# Changes to an antibody Fv against a Phycisphaerae FHA domain-containing protein

The target was an FHA domain-containing protein from Phycisphaerae.

Target sequence: MSYWLVMKTADAGERPFPISKERTVIGRGPRSDLRIAMPTVAQRHCELILRKDELQLTDLGSDEGTLRNGHRVEHAKLGHSDQLTVGPITFEVRVTRESPGALPELKTGRKASPDPTP

Starting Fv, numbered sequentially along each chain: VH: QVQLKQSGPGLVQPGGSLSITCTVSGFPLATSEIHWVRQSPGKGLEWLGVIARYNILLYNTPFTSRLSINKDNSKSQVFFKMNSLQSNDTAIYYCARRDGVTDTYFAYWGQGTLVTVSA VL: DIQMTQSPVILSVSPGERVSFSCRASQSISNYLHWYQQRTNGSPRLLIKYASELVSGIPSRFSGSGSGTDFTLSINSVESEDIADYYCQQLRLSVFTFGAGTKLELK

Modelled complex:
């Protein structure tokens, strides 16, 4: 299984960030793997541990907290469609069953498709 | 017209730092992403990292500790800095852009900046 | 991690010949495979996106095919301006990954 953090953009597109490492540190600082250079994000804000069939979230002592589905957590599992909030940024977790590392289904701001049913 | 223009070549001593400015035009930098790719004799084309919307940064693992990317949206400039250079960091460095933020290819490339690390 | 293997290293052909470039991924990447041309002293130039989609402004003599792990770029009648290095690149797995390239030269 492959895991992604998907951020929605203001132009209605989605931007996926892959979770391909066993350990991913999210934070503002230079030692973060996914760096969010914004004031409300701690230097090392939270980490994701990728195991065979699960993604584990741990807050690393952030002042603002790490939110899972809008609720502050110290430690939690993340599954498909869960929301992870770090500072002002909310990601949707997406899981593909194609192995390895398949991209999730994405909405793109470049191509707007009409609703297939009026 | 989308254009990416890079600052000129550099000569760096071992242990030194490189800095490259990529000046973009034809699109708003604030809502776009700029990627960095280098081309060296030893490793060929290598993706280095990206500065995305909201100053989200993703660096390729080997470069995480010595790479720093920043931008100034009002000047349409992206600043690439890499520290602790050694001879195997001699390469042409490119800034590059995708068509859309979810496209998996680079449609636009800067002209490249040759960085030579002296022996 | 994924490896992208291009073969052959060098293609030597006469003008007007058909030529094919091979790119193989160590794992399936569906159609997330793109082809670039790089002329001497030039930057990479996108030719084919998503395995088979010809980019606007690229001559119709270029085409791409394949899915999964095996991909082919073809030029149906080589012209002198096609002398360049050709690279495949994936982004479905891990990080952007490029092949080592194939050099096209004229006999």
């Amino acid at each position: 299984m492959s895991y992604w953090l998907v951020m929605k953009t203001a132009d209605a597109g989605e931007r996926p960030f892959p979770i391909s490492k066993e350990r991913t540190v999210i934070g503002r600082g230079p030692r973060s793997d996914l760096r969010i250079a914004m004031p409300t994000v701690a230097q090392r804000h939270c980490e994701l541990i990728l195991r065979k069939d699960e993604l584990q979230l741990t807050d690393l002592g952030s002042d603002e907290g790490t939110l899972r589905n809008g609720h502050r957590v110290e430690h939690a599992k993340l599954g498909h469609s869960d929301q992870l909030t770090v500072g002002p940024i909310t990601f949707e977790v997406r899981v593909t069953r194609e192995s390895p590392g398949a991209l999730p289904e994405l909405k793109t701001g470049r191509k707007a498709s009409p609703d297939p049913t009026p | 017209q989308v254009q990416l223009k890079q600052s000129g070549p550099g000569l760096v001593q071992p242990g030194g730092s490189l800095s490259i400015t990529c000046t973009v035009s034809g699109f708003p930098l604030a809502t776009s992403e700029i990627h960095w790719v280098r081309q060296s004799p030893g490793k060929g084309l290598e993706w280095l990292g990206v500065i995305a919307r909201y100053n989200i940064l993703l660096y390729n693992t080997p470069f995480t500790s010595r790479l720093s990317i920043n931008k100034d949206n009002s000047k349409s400039q992206v600043f690439f800095k890499m520290n602790s250079l050694q001879s195997n960091d001699t390469a042409i460095y490119y800034c590059a852009r995708r068509d859309g933020v979810t496209d998996t290819y680079f449609a636009y490339w800067g002209q490249g900046t040759l960085v030579t690390v002296s022996a | 991690d994924i490896q992208m293997t291009q073969s052959p290293v060098i293609l030597s052909v006469s003008p007007g010949e058909r030529v094919s470039f091979s790119c193989r991924a160590s794992q399936s990447i569906s159609n997330y495979l793109h082809w670039y041309q790089q002329r001497t002293n030039g930057s990479p130039r996108l030719l084919i996106k998503y395995a088979s989609e010809l980019v606007s402004g690229i001559p119709s003599r270029f085409s791409g095919s394949g899915s999964g792990t095996d991909f082919t770029l073809s030029i149906n009648s080589v012209e002198s301006e096609d002398i360049a290095d050709y690279y495949c690149q994936q982004l479905r797995l891990s990080v952007f990954t490029f092949g080592a390239g194939t050099k096209l030269e004229l006999k």

Every structure and binding effect described here was predicted by computation, not measured.

## VH Y54F

VH Y54F was predicted to be tolerated, scoring about level with the starting design, which remained the running best. In CDR-H2, the tyrosine lay against target M7 and I89, and phenylalanine kept both contacts despite a shift in the binding pose. These nonpolar strand residues appeared to need little from the hydroxyl.

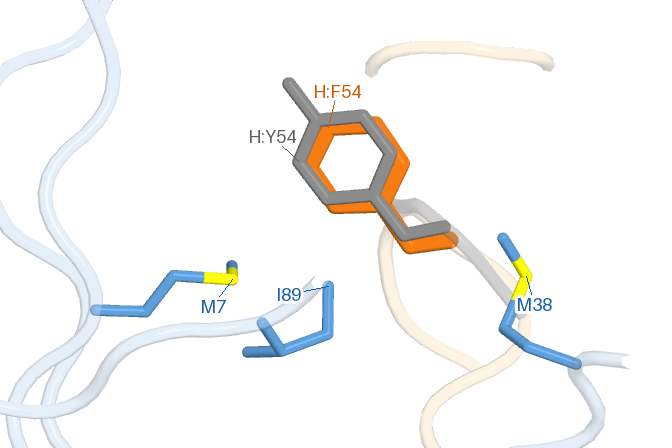
VH Y54F near target M7, M38 and I89, with the old side chain in gray, the new one in orange and target residues in blue. Each close-up shows one of several predicted models, with close polar atoms joined by dashes; the text follows the consensus of the predictions, so the two can differ.

## VH R53E/VL Y32K

The VH R53E/VL Y32K mutant was a poorer predicted binder and was set aside. In CDR-H2, R53 had formed a salt bridge with target D11. Glutamate instead paired with target R15, touched T9 and hydrogen-bonded to the A10 backbone. In CDR-L1, Y32 had rested on target L103, whereas lysine found no lasting partner.

The Fv also moved, bringing VH T31 to target A10 and VL S94 to target P18 but breaking the salt bridge between VL R92 and target E98. The loss could not be assigned to either change alone.

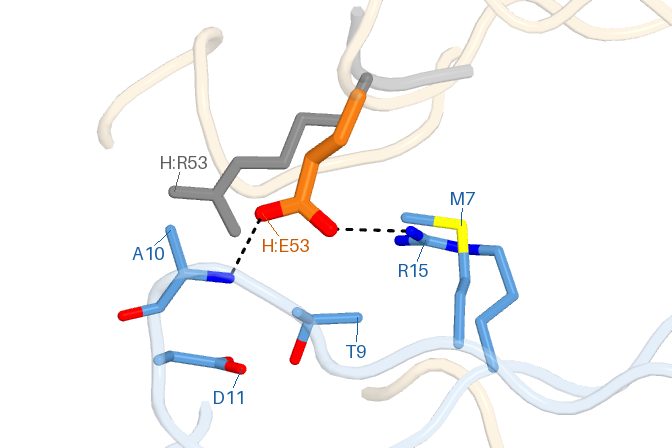
VH R53E with target M7, T9, A10, D11 and R15.

## VH N55I

VH N55I was predicted to be damaging and was not kept. This CDR-H2 asparagine had lain against target A37, and their backbones were hydrogen-bonded. The mutant could not be placed reliably on the target. Asparagine readily adopts turn conformations that β-branched isoleucine disfavors, so the change may have disturbed the loop shape needed for that pairing.

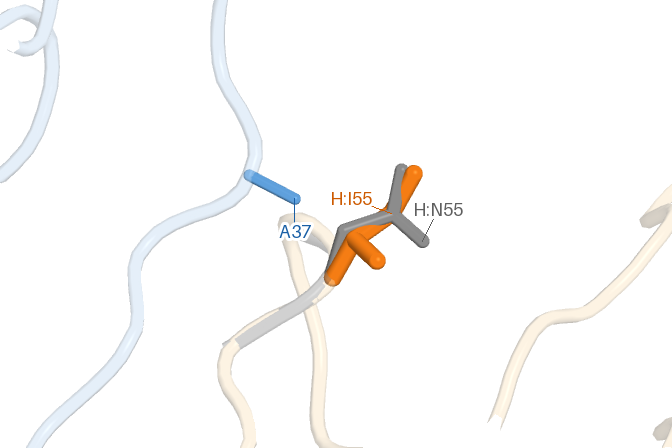
VH N55I beside target A37.

## VH E33R

A large predicted loss followed VH E33R, which was discarded. The CDR-H1 glutamate had leaned on target R15 and formed a salt bridge with it, and the mutant gave no trustworthy model of the complex. Because VH R98 already lay near R15, the reversal probably crowded positive charges together while removing the carboxylate that offset them.

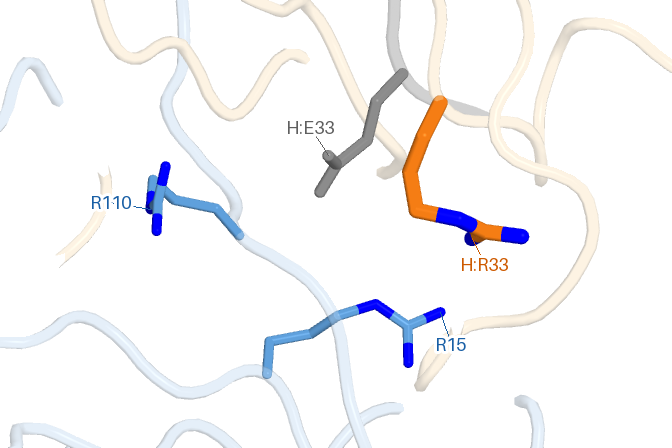
VH E33R with target R15 and R110.

## VH Y105F

The predicted effect of VH Y105F was neutral, and the starting design remained the running best. Neither ring made a persistent target contact from this CDR-H3 position. As the pose adjusted, VH R53 reached target T9, VH E33 lost its packing against target R15, and VL R92 lost its salt bridge to target E98. The hydroxyl seemed dispensable here.

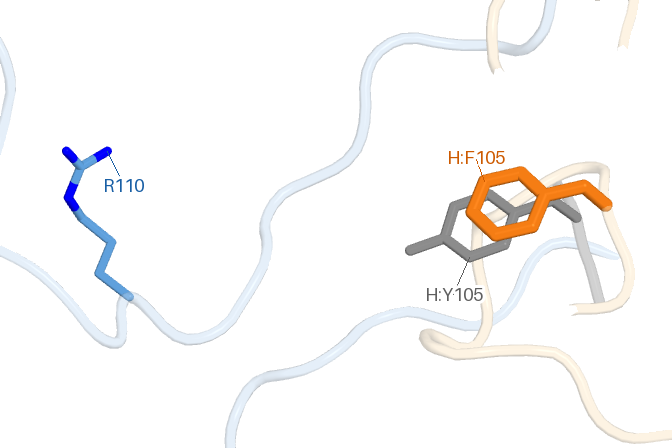
VH Y105F shown with target R110.

## VH A52I/VL L93I

VH A52I/VL L93I was predicted to be advantageous, and both changes entered the running best. In CDR-H2, alanine had only grazed target F17, whereas the longer isoleucine settled against its ring. In CDR-L3, leucine had touched target G101, but isoleucine held no consistent contact. The Fv repositioned, with VH T31 meeting target A10 and VH E33 losing its packing against target R15.

Fuller burial of F17 was a plausible source of the gain, although this double mutant did not separate the two changes.

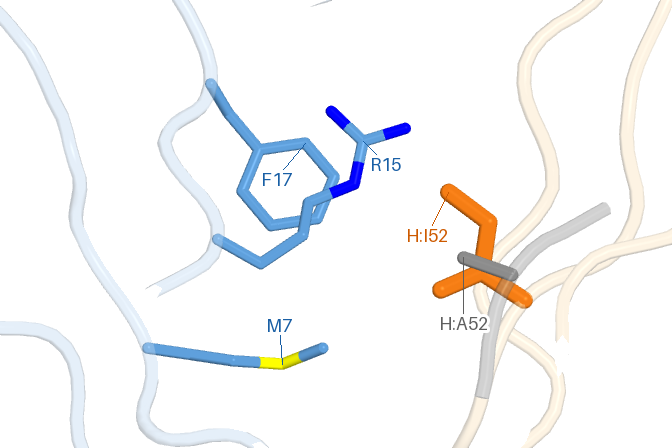
VH A52I with target M7, R15 and F17.

## VL Y32W/VL S94G

The VL Y32W/VL S94G mutant was far inferior to the running best by the score and was dropped. Y32 in CDR-L1 had by then come to rest on target P114, while S94 in CDR-L3 had no regular partner. No reliable pose emerged for the mutant. The larger indole may have fitted poorly, or glycine may have loosened CDR-L3, but the contacts could not distinguish these possibilities.

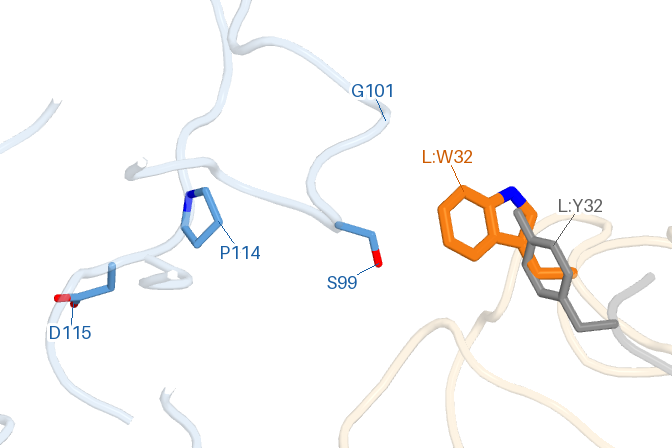
VL Y32W with target S99, G101, P114 and D115.

## VH Y54G

VH Y54G was predicted to be severely damaging and was not carried forward. The tyrosine had covered target M7, P88 and I89, and without it the placement of the Fv became uncertain. Since phenylalanine had been tolerated, the aromatic ring was probably what mattered. Glycine offered no side chain to shield this nonpolar patch and may also have made CDR-H2 more flexible.

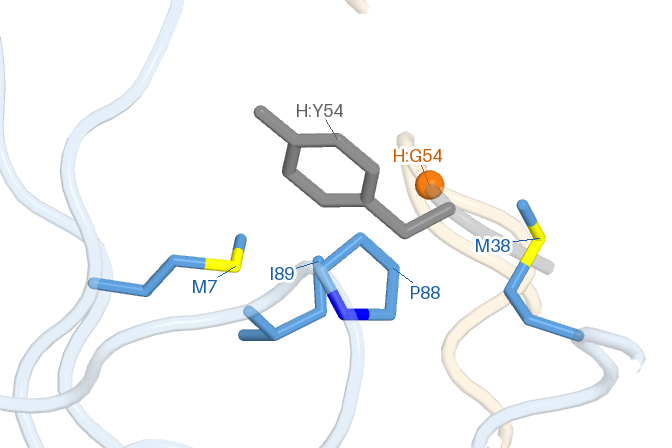
VH Y54G with target M7, M38, P88 and I89.

## VH R53L/VL F96Y

VH R53L/VL F96Y produced a much poorer predicted binder, leaving the running best unchanged. In that design, VH R53 hydrogen-bonded to the backbone of target K8 and lay against A10, while F96 in CDR-L3 touched target P118. The mutant had no dependable pose.

Leucine could not supply the side-chain hydrogen bond, and tyrosine added a polar group at a nonpolar contact. Both mutants lacking VH R53 had fared worse, but each carried a second change, so the arginine's importance remained unproven.

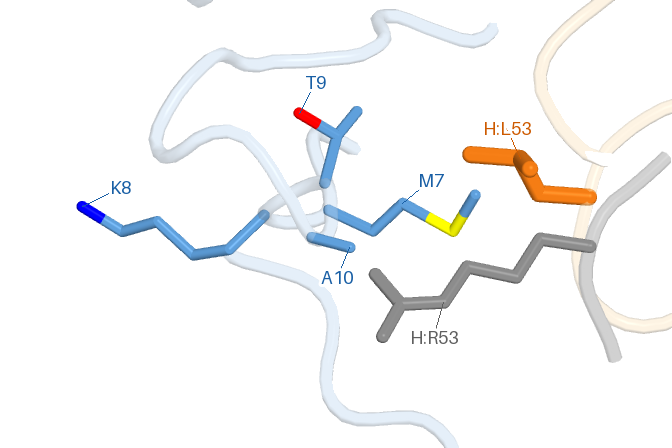
VH R53L with target M7, K8, T9 and A10.

## VH G100R

VH G100R brought a predicted gain and became part of the running best. The CDR-H3 glycine had just brushed target R110. In a shifted pose, arginine made only glancing contacts with target T108, G109 and K111, which did little to explain the result. Its long side chain may have offered more surface to this loop, or replacing glycine may have steadied CDR-H3.

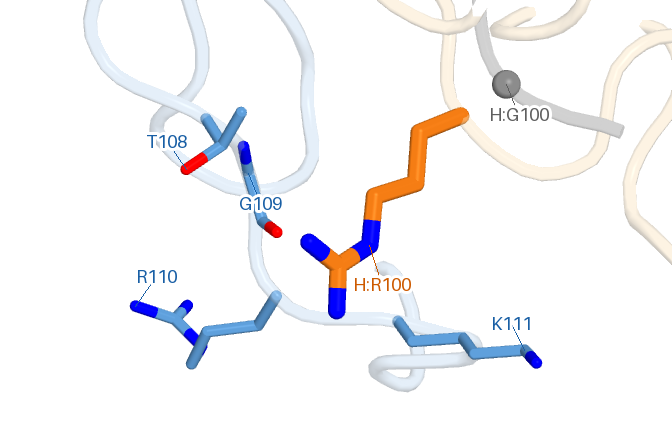
VH G100R with target T108, G109, R110 and K111.

## VL S94D

The predicted effect of VL S94D was positive, and the change was kept. Serine had made no stable contact from CDR-L3, and aspartate merely skimmed target G101, so direct contacts did not account for the gain. A negative charge may have suited an interface that held target R15 and several antibody arginines.

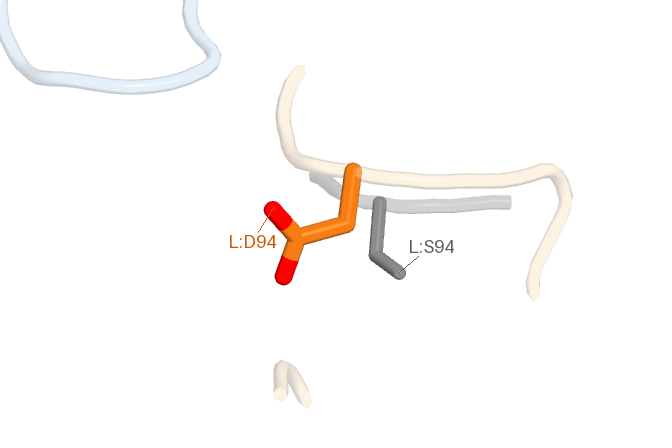
VL S94D, with no target residue close enough to be drawn.

## VL I93L

VL I93L, a return to the starting residue, gave a better predicted binder and became the running best. Isoleucine had scarcely reached target G101, whereas leucine nestled against P18, S20 and G101. Elsewhere, VL D94 formed a salt bridge with target R15, VH R53 hydrogen-bonded to the target K8 backbone, and framework residue VL R45 met target P118.

Leucine branches farther from the backbone, which probably suited this site. The result also suggested that VH A52I had driven the gain in the earlier double mutant.

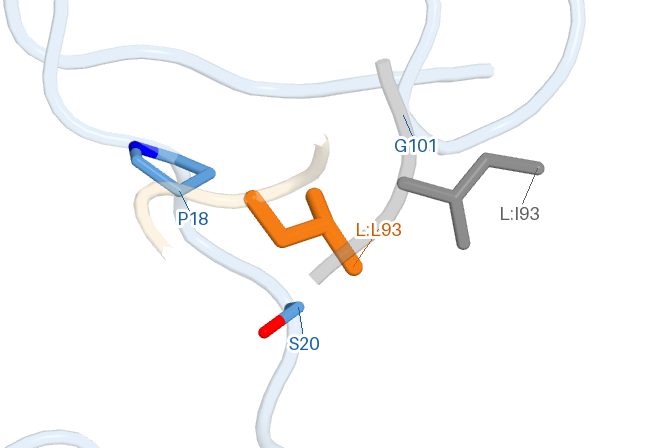
VL I93L with target P18, S20 and G101, the old binder superimposed on the new pose.

## VH D99E

VH D99E was predicted to be tolerated, with no clear advantage, so aspartate stayed. From CDR-H3, D99 had formed a salt bridge and a backbone hydrogen bond with target R110. It also lay against target S113, hydrogen-bonding to its side chain and backbone. The longer glutamate exchanged all this for contact with target K111.

VH R53 lost its bond to target K8, and VH R100 left target A112. However, VH R97 no longer sat near the like charge of target R110, which may have offset these losses. The aspartate's exact network did not appear essential.

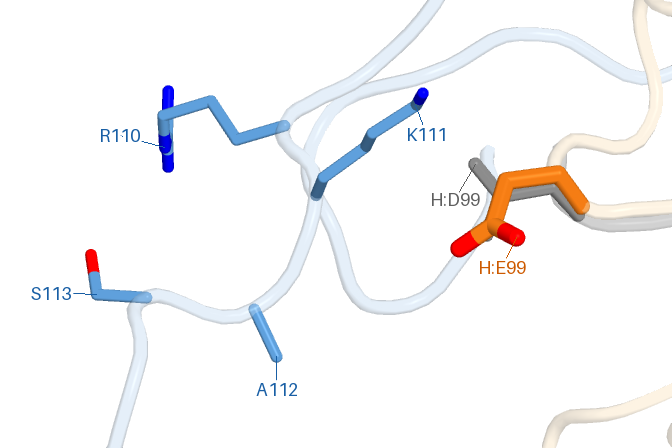
VH D99E with target R110, K111, A112 and S113.

## VL L93V

By the score, VL L93V was inferior, and leucine was retained. Valine still touched target P18 but no longer reached S20 or G101. The hydrogen bonds from VH R53 to target K8 and from the VH D99 backbone to target R110 also disappeared, although VH R97 moved clear of R110. Both β-branched residues had now trailed leucine, suggesting that this position needed reach and shape as well as hydrophobicity.

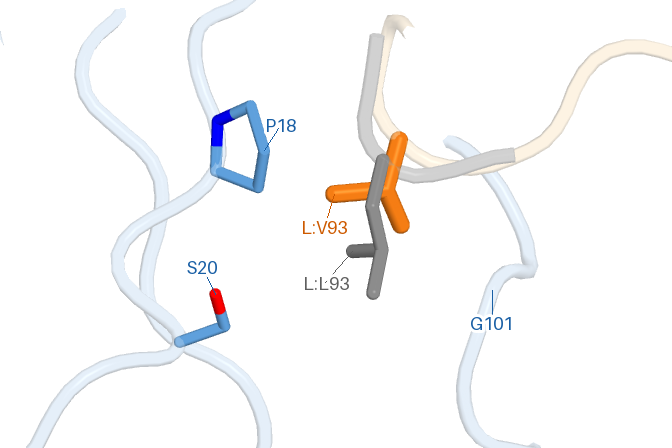
VL L93V with target P18, S20 and G101.

## VH Y54I/VH D99F

The VH Y54I/VH D99F mutant showed a large predicted loss and was rejected. Isoleucine failed to maintain the tyrosine's contacts with target M7, P88 and I89. Phenylalanine gave up the aspartate's bonds to target R110 and S113 and lay against D115 instead.

In the altered pose, VH I52 met target R15, VH R97 paired with target D115, and VH Y108 hydrogen-bonded to the target P116 backbone. Meanwhile, VH T31 and R53 left target A10, and VH N55 lost a hydrogen bond to the target A37 backbone. The result fitted a need for an aromatic ring at VH 54, but removing the acid at VH 99 could also have contributed.

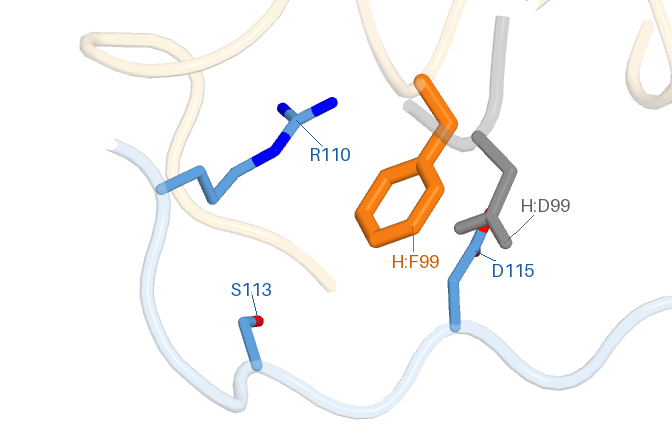
VH D99F with target R110, S113 and D115, the old binder superimposed on the new pose.

## VH R100E

VH R100E was predicted to be strongly damaging, and arginine was kept. In the running best, it lay along target R110 and A112. Glutamate formed a salt bridge with R110, yet the contact with A112 went, as did the backbone hydrogen bond from VH D99 to R110 and the packing of VH I56 against target I36. Relief of the like-charge approach between VH R97 and target R110 did not compensate.

Arginine had outperformed both glycine and glutamate, so its length and packing may have mattered more than charge pairing with the nearest residue.

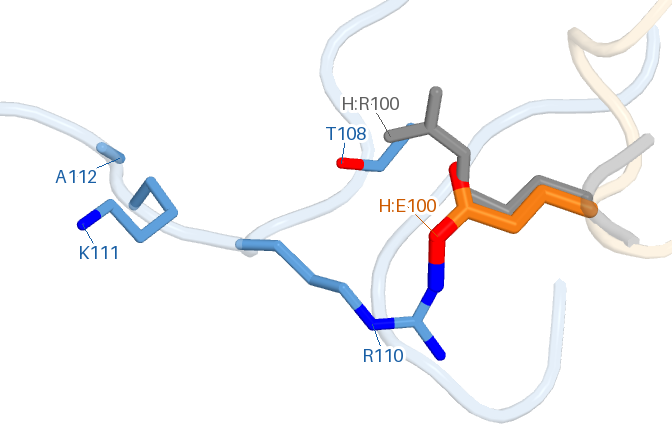
VH R100E with target T108, R110, K111 and A112.

## The final design

The best design overall carried VH A52I, VH G100R and VL S94D, with leucine restored at VL 93. It was a far better predicted binder than the starting Fv, and its interface was modelled with confidence.

Final Fv: VH: QVQLKQSGPGLVQPGGSLSITCTVSGFPLATSEIHWVRQSPGKGLEWLGVIIRYNILLYNTPFTSRLSINKDNSKSQVFFKMNSLQSNDTAIYYCARRDRVTDTYFAYWGQGTLVTVSA VL: DIQMTQSPVILSVSPGERVSFSCRASQSISNYLHWYQQRTNGSPRLLIKYASELVSGIPSRFSGSGSGTDFTLSINSVESEDIADYYCQQLRLDVFTFGAGTKLELK

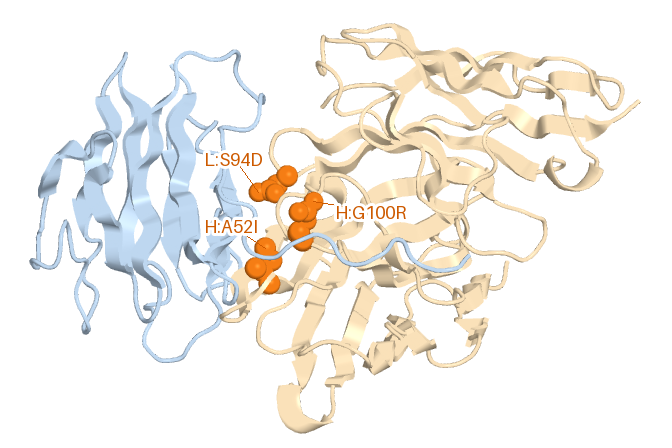
The whole final complex, with the target in pale blue, the binder in pale orange and side chains that differ from the start as orange spheres.

## What the target wants from a binder

The predictions favored nonpolar CDR-H2 side chains over the target's strands: an aromatic ring at VH 54 against target M7, P88 and I89, and probably isoleucine at VH 52 against target F17. VH I56 and L58, though never varied, extended this patch. Asparagine was preferred at VH 55, where it and VH L57 paired backbone to backbone with target A37 and R35. Arginine at VH 53, bonded to the target K8 backbone, had more tentative support.

Around target R15, the models favored acids at VH 33 and VL 94, with leucine at VL 93 reaching target P18, S20 and G101. Along the target loop from R110 to S113, they favored arginine at VH 100 and accepted either acid at VH 99.

The changes to avoid were charge reversal at VH 33 or VH 100, loss of the ring at VH 54, and β-branched residues at VH 55 or VL 93. Replacing VL Y32 also looked risky, although it was tested only alongside other changes. A new salt bridge did not by itself signal a predicted gain, since several appeared in mutants that lost contacts elsewhere and scored worse.